# Antibody substitutions against a LuxR-family regulator

The target is a LuxR-family transcriptional regulator from Paenibacillus larvae.

Target sequence: MYTTALFEKLSERETKLLCLLACGYNDKEIAHQLFISRRRVGEIISNLKQKLDVSTRVGLGIIAYHLHLIELQDMKRKSQMASENES

Starting antibody Fv, numbered sequentially along each chain: VH: EVQLVESGGGLVQPGGSLRLSCAASGFEIFFYFIHWVRQAPGKGLEWVGALFFGGRTLYNSNLKSRFTISRDTSKNTVYLQMNSLRAEDTAVYYCARLGDGDPPGANDYWGQGTLVTVSS VL: DIQMTQSPSSLSASVGDRVTITCRASESIDGKLSWYQQKPGKAPKLLIYNADSLESGVPSRFSGSGSGTDFTLTISSLQPEDFATYYCKQHLSFRITFGQGTKVEIK

All structures and binding effects here are computed rather than measured, and may be mistaken.

## The heavy-chain loops and light CDR3

Can a candidate with heavy Phe53→Leu and Arg56→His plus light Leu92→Tyr and Phe94→Tyr out-bind the parent sequence? No, it is predicted to fall short. It trades a ring and a positive charge in heavy CDR2 and adds two hydroxyls to light CDR3. Neither antibody docks reliably in the model, so contacts cannot explain the result.

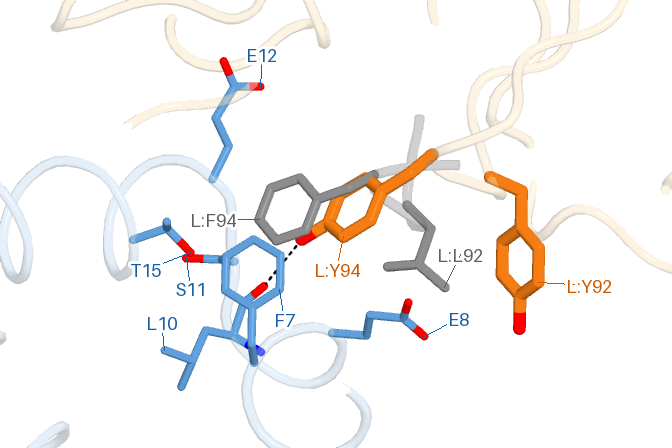
Light Phe94→Tyr and Leu92→Tyr with target Phe7, Glu8, Glu12 and Thr15, showing old side chains in gray, new ones in orange and target residues in blue. Here and below, any dashes link polar atoms that lie close in one sampled model; the description keeps to bonds found in a majority of the models.

Would heavy Phe31→Gln, Gly54→Lys and Gly55→Gln raise or lower predicted binding? Lower it, most likely. CDR1 loses an aromatic face, and CDR2 loses two glycines, which permit turns other residues find difficult. Either could matter, but the placement remains uncertain.

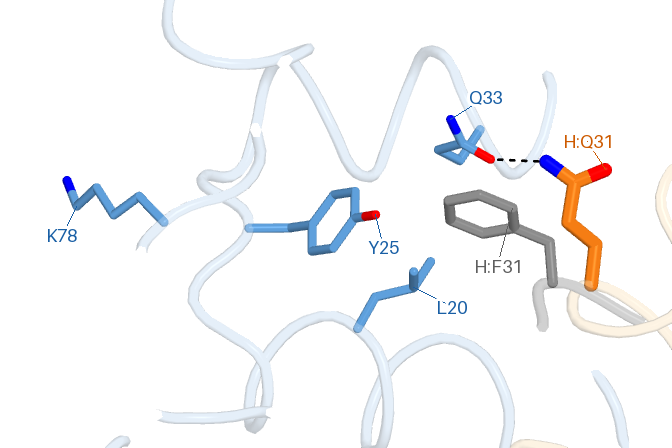
Heavy Phe31→Gln with target Leu20, Tyr25, Gln33 and Lys78.

Would ordering heavy Arg56→His with light Phe94→Tyr give me a better binder? No, a worse one is predicted. This half of the first candidate shortens a charged side chain and adds a hydroxyl, with no dependable contacts to show which matters.

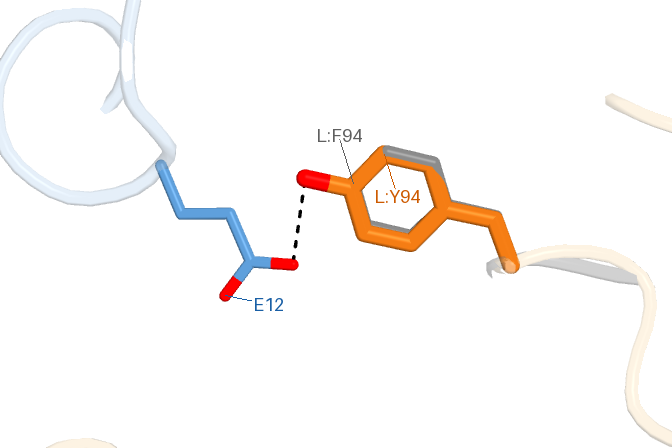
Light Phe94→Tyr with target Glu12, the old binder overlaid on the new pose.

Can heavy Phe33→Tyr, Arg56→Leu and Asp102→Glu with light Phe94→Tyr beat the parent sequence? No, the prediction puts it behind. Three substitutions are conservative, while leucine removes a charge from CDR2. The model settles on no binding mode that could separate their effects.

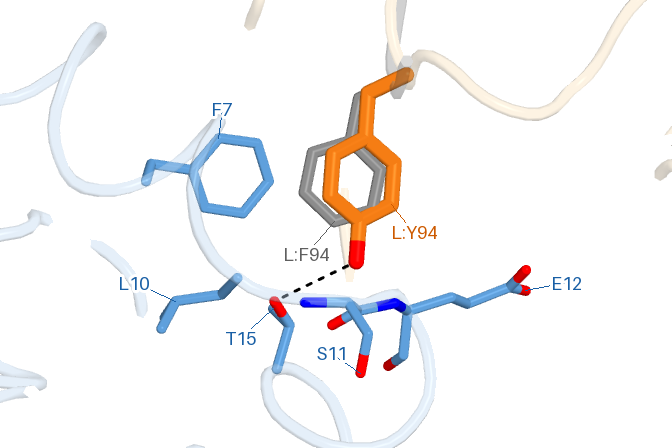
Light Phe94→Tyr with target Phe7, Leu10, Ser11, Glu12 and Thr15.

Would heavy Phe53→Leu with light Phe94→Tyr be expected to strengthen or weaken binding? Weaken it, most likely. Both positions stay largely hydrophobic and heavy Arg56 is kept, so losing that arginine cannot account for every setback. The docking is still unreliable.

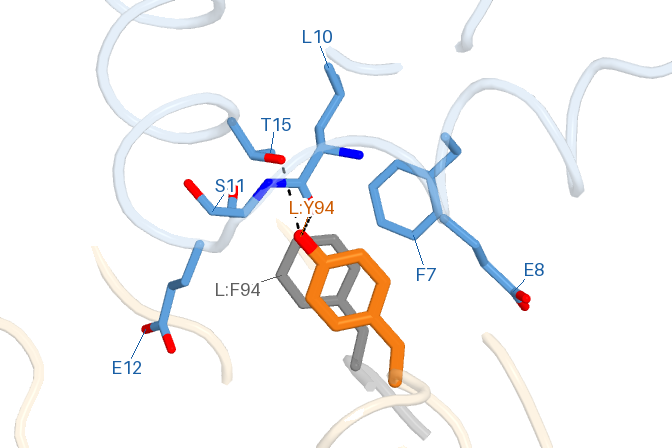
Light Phe94→Tyr with target Phe7, Glu8 and Leu10 through Glu12.

Would I get a better binder from heavy Phe30→His and Asp102→Pro with light Phe94→Pro? No, the model expects a worse one. Proline restricts the backbone and lacks an amide hydrogen, and here one enters each CDR3. Distorted loops are a possibility, though no trustworthy pose supports it.

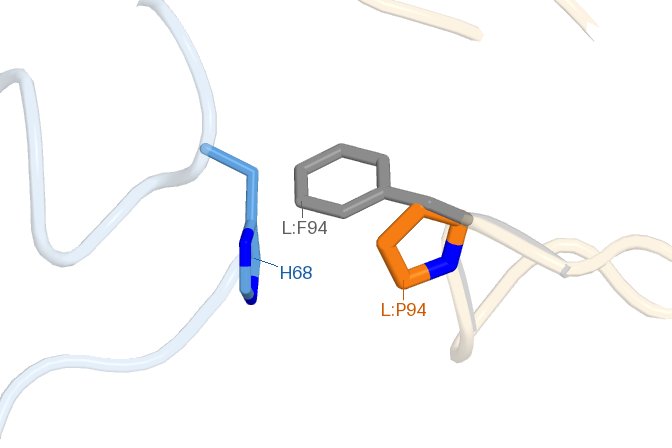
Light Phe94→Pro with target His68, the old binder overlaid on the new pose.

## Heavy CDR2 and the surrounding loops

Can heavy Glu28→Asp, Phe52→Tyr, Phe53→Leu and Arg56→Lys out-bind the parent sequence? No, this candidate is predicted to trail it. Every charge is preserved, but reach and shape change across CDR1 and CDR2. The interface is too uncertain to say more.

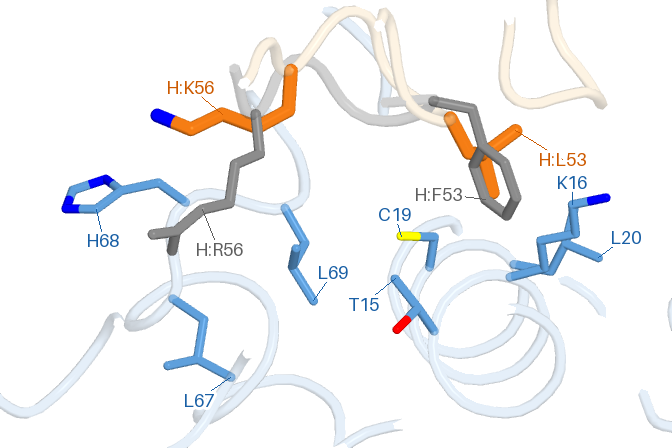
Heavy Arg56→Lys and Phe53→Leu with target Thr15, Lys16, Cys19 and Leu67 through Leu69.

Should heavy Phe31→Glu, Arg56→Tyr and Asp102→Glu raise or lower computed binding? Lower it, most likely. The loops become more negative, and position 31 again loses its ring. That hints at a preference for a hydrophobic residue there, although no firm contacts back the inference.

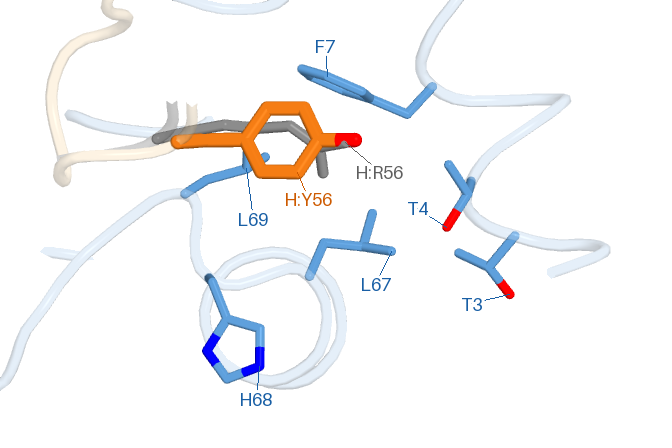
Heavy Arg56→Tyr with target Thr4, Phe7, Leu67 and His68.

Would ordering heavy Phe33→Val, Gly54→Arg, Arg56→Gln and Asp102→Ser get me a better binder? No, a weaker one is expected. The candidate shrinks a CDR1 side chain, moves the CDR2 positive charge and neutralizes a CDR3 acid. With its position on the target unresolved, the cause stays open.

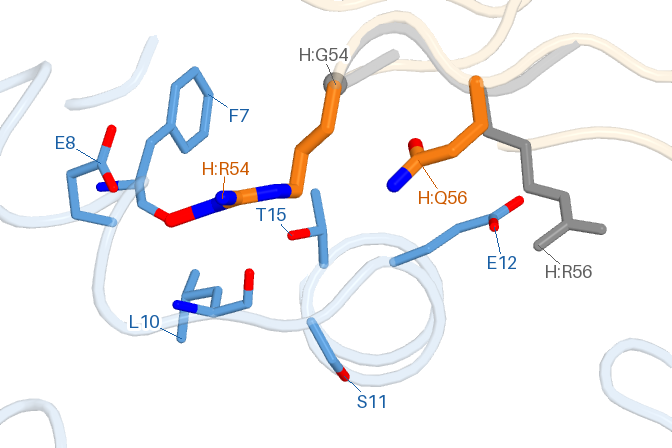
Heavy Arg56→Gln and Gly54→Arg with target Phe7, Glu8 and Glu12, the old binder overlaid on the new pose.

Can heavy Gly54→Gln, Gly55→Leu, Arg56→Tyr and Pro103→Leu outdo the parent sequence? No, it falls short in the prediction. All three candidates replacing Gly54 have now lost, so this turn may need glycine. Each carries other substitutions, however, and none docks convincingly.

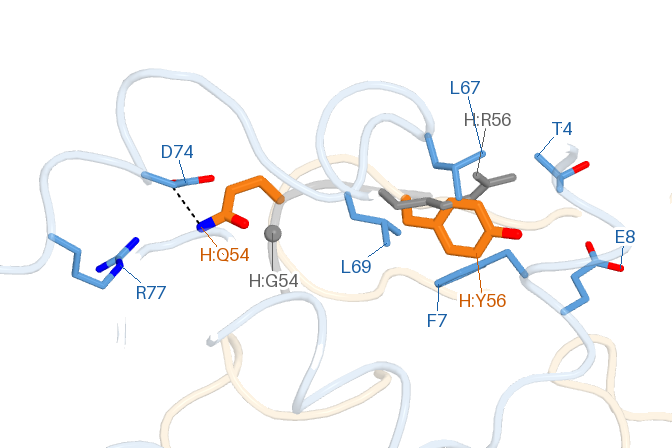
Heavy Arg56→Tyr and Gly54→Gln with target Phe7, Leu67, Leu69, Asp74 and Arg77.

Would heavy Phe52→Gly, Phe53→Leu and Arg56→Lys with light Phe94→Tyr push modelled binding up or down? Down, most likely. CDR2 gives up two adjacent rings, reducing the surface it could bury, but there is no reliable pose in which to check this.

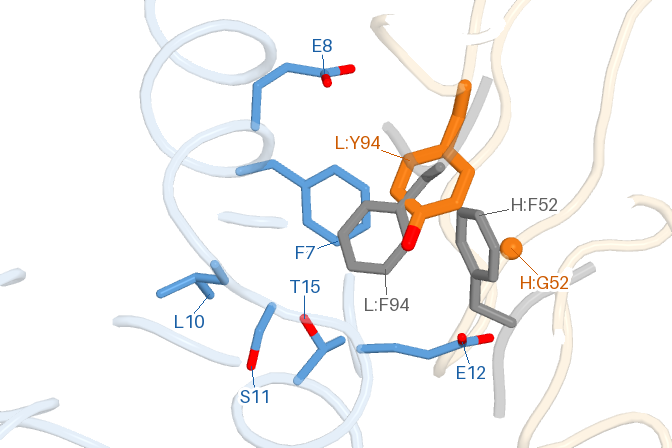
Light Phe94→Tyr and heavy Phe52→Gly with target Phe7, Glu8, Glu12 and Thr15.

Would heavy Phe30→Leu, Phe31→Tyr and Phe53→His with light Phe94→Tyr give me a better binder? No, a worse one, by prediction. Four phenylalanines become smaller or more polar, and the uncertain docking leaves the loss unexplained.

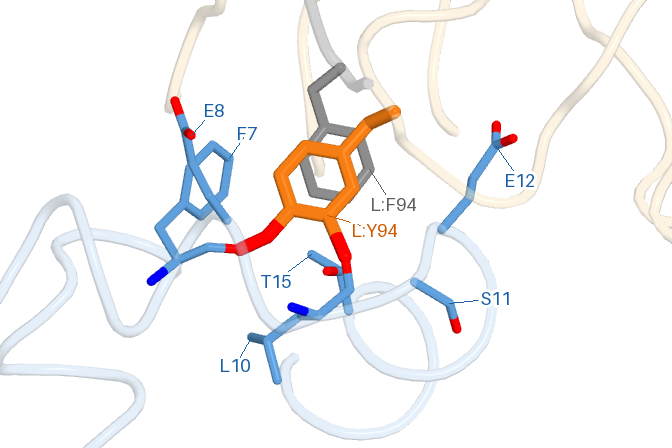
Light Phe94→Tyr with target Phe7, Leu10, Glu12 and Thr15.

Can heavy Phe53→Leu with Asp102→Glu out-bind the parent sequence? Yes, it is predicted to, and a credible pose emerges. Heavy Leu53 in CDR2 rests against target Lys16 and Cys19, where a branched hydrocarbon suits the lysine's aliphatic stem and the nonpolar cysteine. Heavy Glu102 in CDR3, one carbon longer than aspartate, lies against target Arg13 and forms a salt bridge with it.

Both substitutions have appeared in losing candidates and neither is tested alone, so the credit belongs to the pair. This becomes the parent sequence.

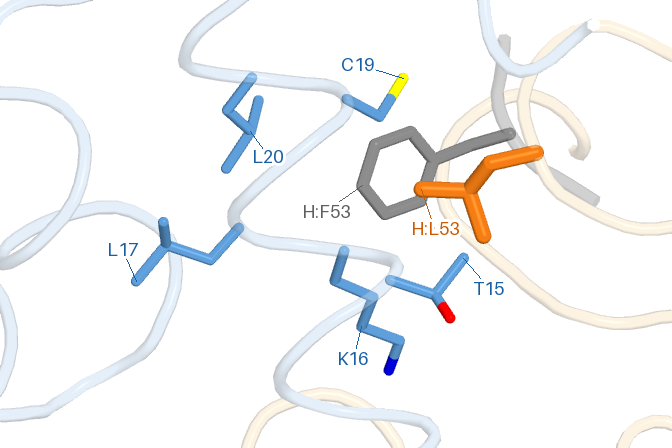
Heavy Phe53→Leu with target Thr15, Lys16, Leu17, Cys19 and Leu20.

Would heavy Phe30→Trp, Arg56→Asn and Glu102→Arg with light Phe94→Tyr be expected to raise or lower binding? Raise it, most likely. The larger ring at heavy 30 keeps target Cys19 and Asp74 and exchanges Cys23 for Arg77. Heavy Arg56 hydrogen-bonds to target Thr4 and leans on Phe7 and His68, whereas the shorter Asn56 bonds to the backbone of Leu67 and His68.

Light Phe94 only packs, against target Phe7 and Leu10 through Glu12. Tyr94 packs against Phe7 and Glu8 and adds hydrogen bonds to the backbone of Leu10 and Ser11. Since it also appears in several losing candidates, any benefit seems to depend on context. Elsewhere, heavy Phe31 gains target Lys16 and heavy Thr73 bonds to Gln73, while heavy Phe33 loses Thr15 and heavy Leu58 loses Phe7.

Heavy Arg102 replaces the salt bridge with a positive charge close to target Arg13, a likely cost that the other changes appear to outweigh. All four substitutions carry forward.

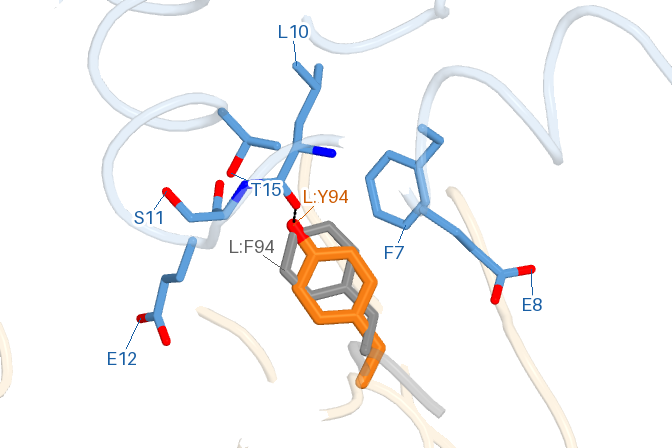
Light Phe94→Tyr with target Phe7, Glu8, Leu10, Ser11, Glu12 and Thr15.

## Heavy CDR3 and its partner loops

Would ordering heavy Gly55→Thr and Arg102→Glu with light Ile96→Leu give me a better binder than I have now? Yes, a far better one is predicted. Heavy Glu102 turns the repulsion with target Arg13 back into a salt bridge. Heavy Gly55 has no lasting contact, but Thr55 packs against target Glu71 and pairs backbone to backbone with His68. Heavy Asn56 also shifts its His68 bond to a backbone pairing, so CDR2 appears to fasten along this target loop.

In CDR1, heavy Phe31 gains a backbone hydrogen bond to target Lys16, and heavy Phe33 recovers Thr15. Light position 96 makes no consistent target contact with either residue. Charge matching and backbone pairing plausibly explain the gain, though their shares cannot be separated. This is the new parent sequence.

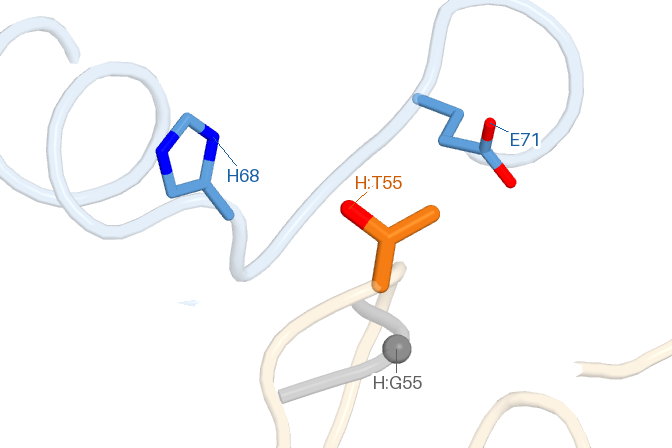
Heavy Gly55→Thr with target His68 and Glu71.

Can heavy Gly99→Asp, Asp100→Ser and Pro103→Leu out-bind the parent sequence? No, the prediction is roughly a tie. Heavy Asp100 sits near the like-charged target Glu12, whereas Ser100 packs against it and hydrogen-bonds to it. Heavy Pro103 touches target Phe35, while Leu103 reaches Arg13, Lys16 and Leu34 instead. Position 99 has no stable contact either way.

Heavy Glu102 adds hydrogen bonds with target Arg13, but heavy Pro104 loses Leu34. The new contacts may be offset by lost packing and a loop made floppier without its proline. The parent sequence stays.

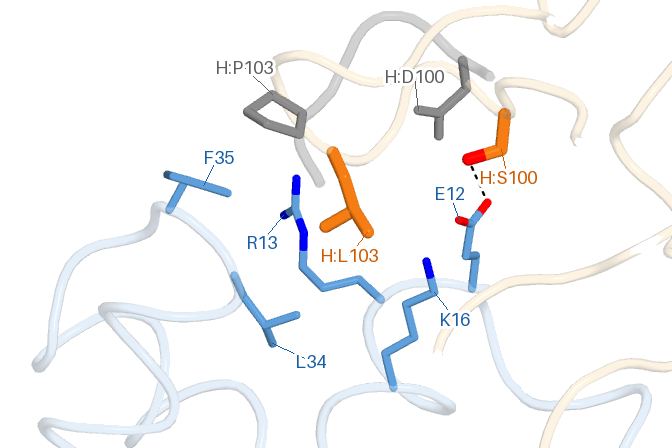
Heavy Pro103→Leu and Asp100→Ser with target Glu12, Arg13, Lys16, Leu34 and Phe35.

## What the target favors

The best design carries heavy Phe30→Trp, Phe53→Leu, Gly55→Thr, Arg56→Asn and Asp102→Glu, with light Phe94→Tyr and Ile96→Leu. It is predicted to bind far better than the start, with a confidently modelled interface.

Its sequence: VH: EVQLVESGGGLVQPGGSLRLSCAASGFEIWFYFIHWVRQAPGKGLEWVGALFLGTNTLYNSNLKSRFTISRDTSKNTVYLQMNSLRAEDTAVYYCARLGDGEPPGANDYWGQGTLVTVSS VL: DIQMTQSPSSLSASVGDRVTITCRASESIDGKLSWYQQKPGKAPKLLIYNADSLESGVPSRFSGSGSGTDFTLTISSLQPEDFATYYCKQHLSYRLTFGQGTKVEIK

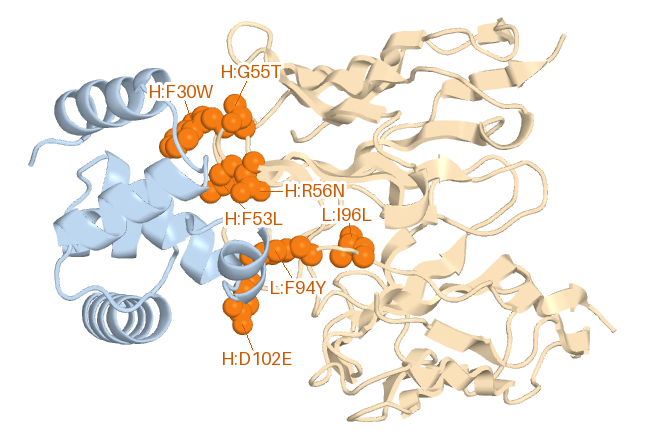
The final complex, with the target in pale blue, the binder in pale orange and side chains that differ from the start as orange spheres.

The predictions favor hydrophobic side chains across the target's helical face: heavy Phe31 on Lys16, Leu20 and Leu34, heavy Phe33 on Glu12 and Thr15, and heavy Leu53 on Thr15, Lys16, Cys19 and Leu69. Target Phe7 gathers heavy Phe52, heavy Leu58 and light Tyr94, whose polar ring also hydrogen-bonds to Thr15 and the backbone of Leu10 through Glu12. Heavy Trp30 covers target Asp74 and Arg77, and heavy Pro103 and Pro104 meet Phe35.

Along target Leu67 through Leu69, the models favor backbone hydrogen bonds from a compact heavy Gly54, Thr55 and Asn56. Complementary charges complete the site: heavy Glu102 with target Arg13, heavy Glu28 with Arg77, heavy framework Arg71 with Glu71 and Asp74, and light Arg95 with Glu8.

The predictions argue against a positive charge facing target Arg13. More tentatively, they discourage replacing heavy Gly54 or the phenylalanines at heavy 31, 33 and 52, changes seen only in mixed candidates with uncertain poses. Extra contacts alone are no guarantee, since the heavy CDR3 remodelling that relieves the like charge near target Glu12 brings no predicted gain.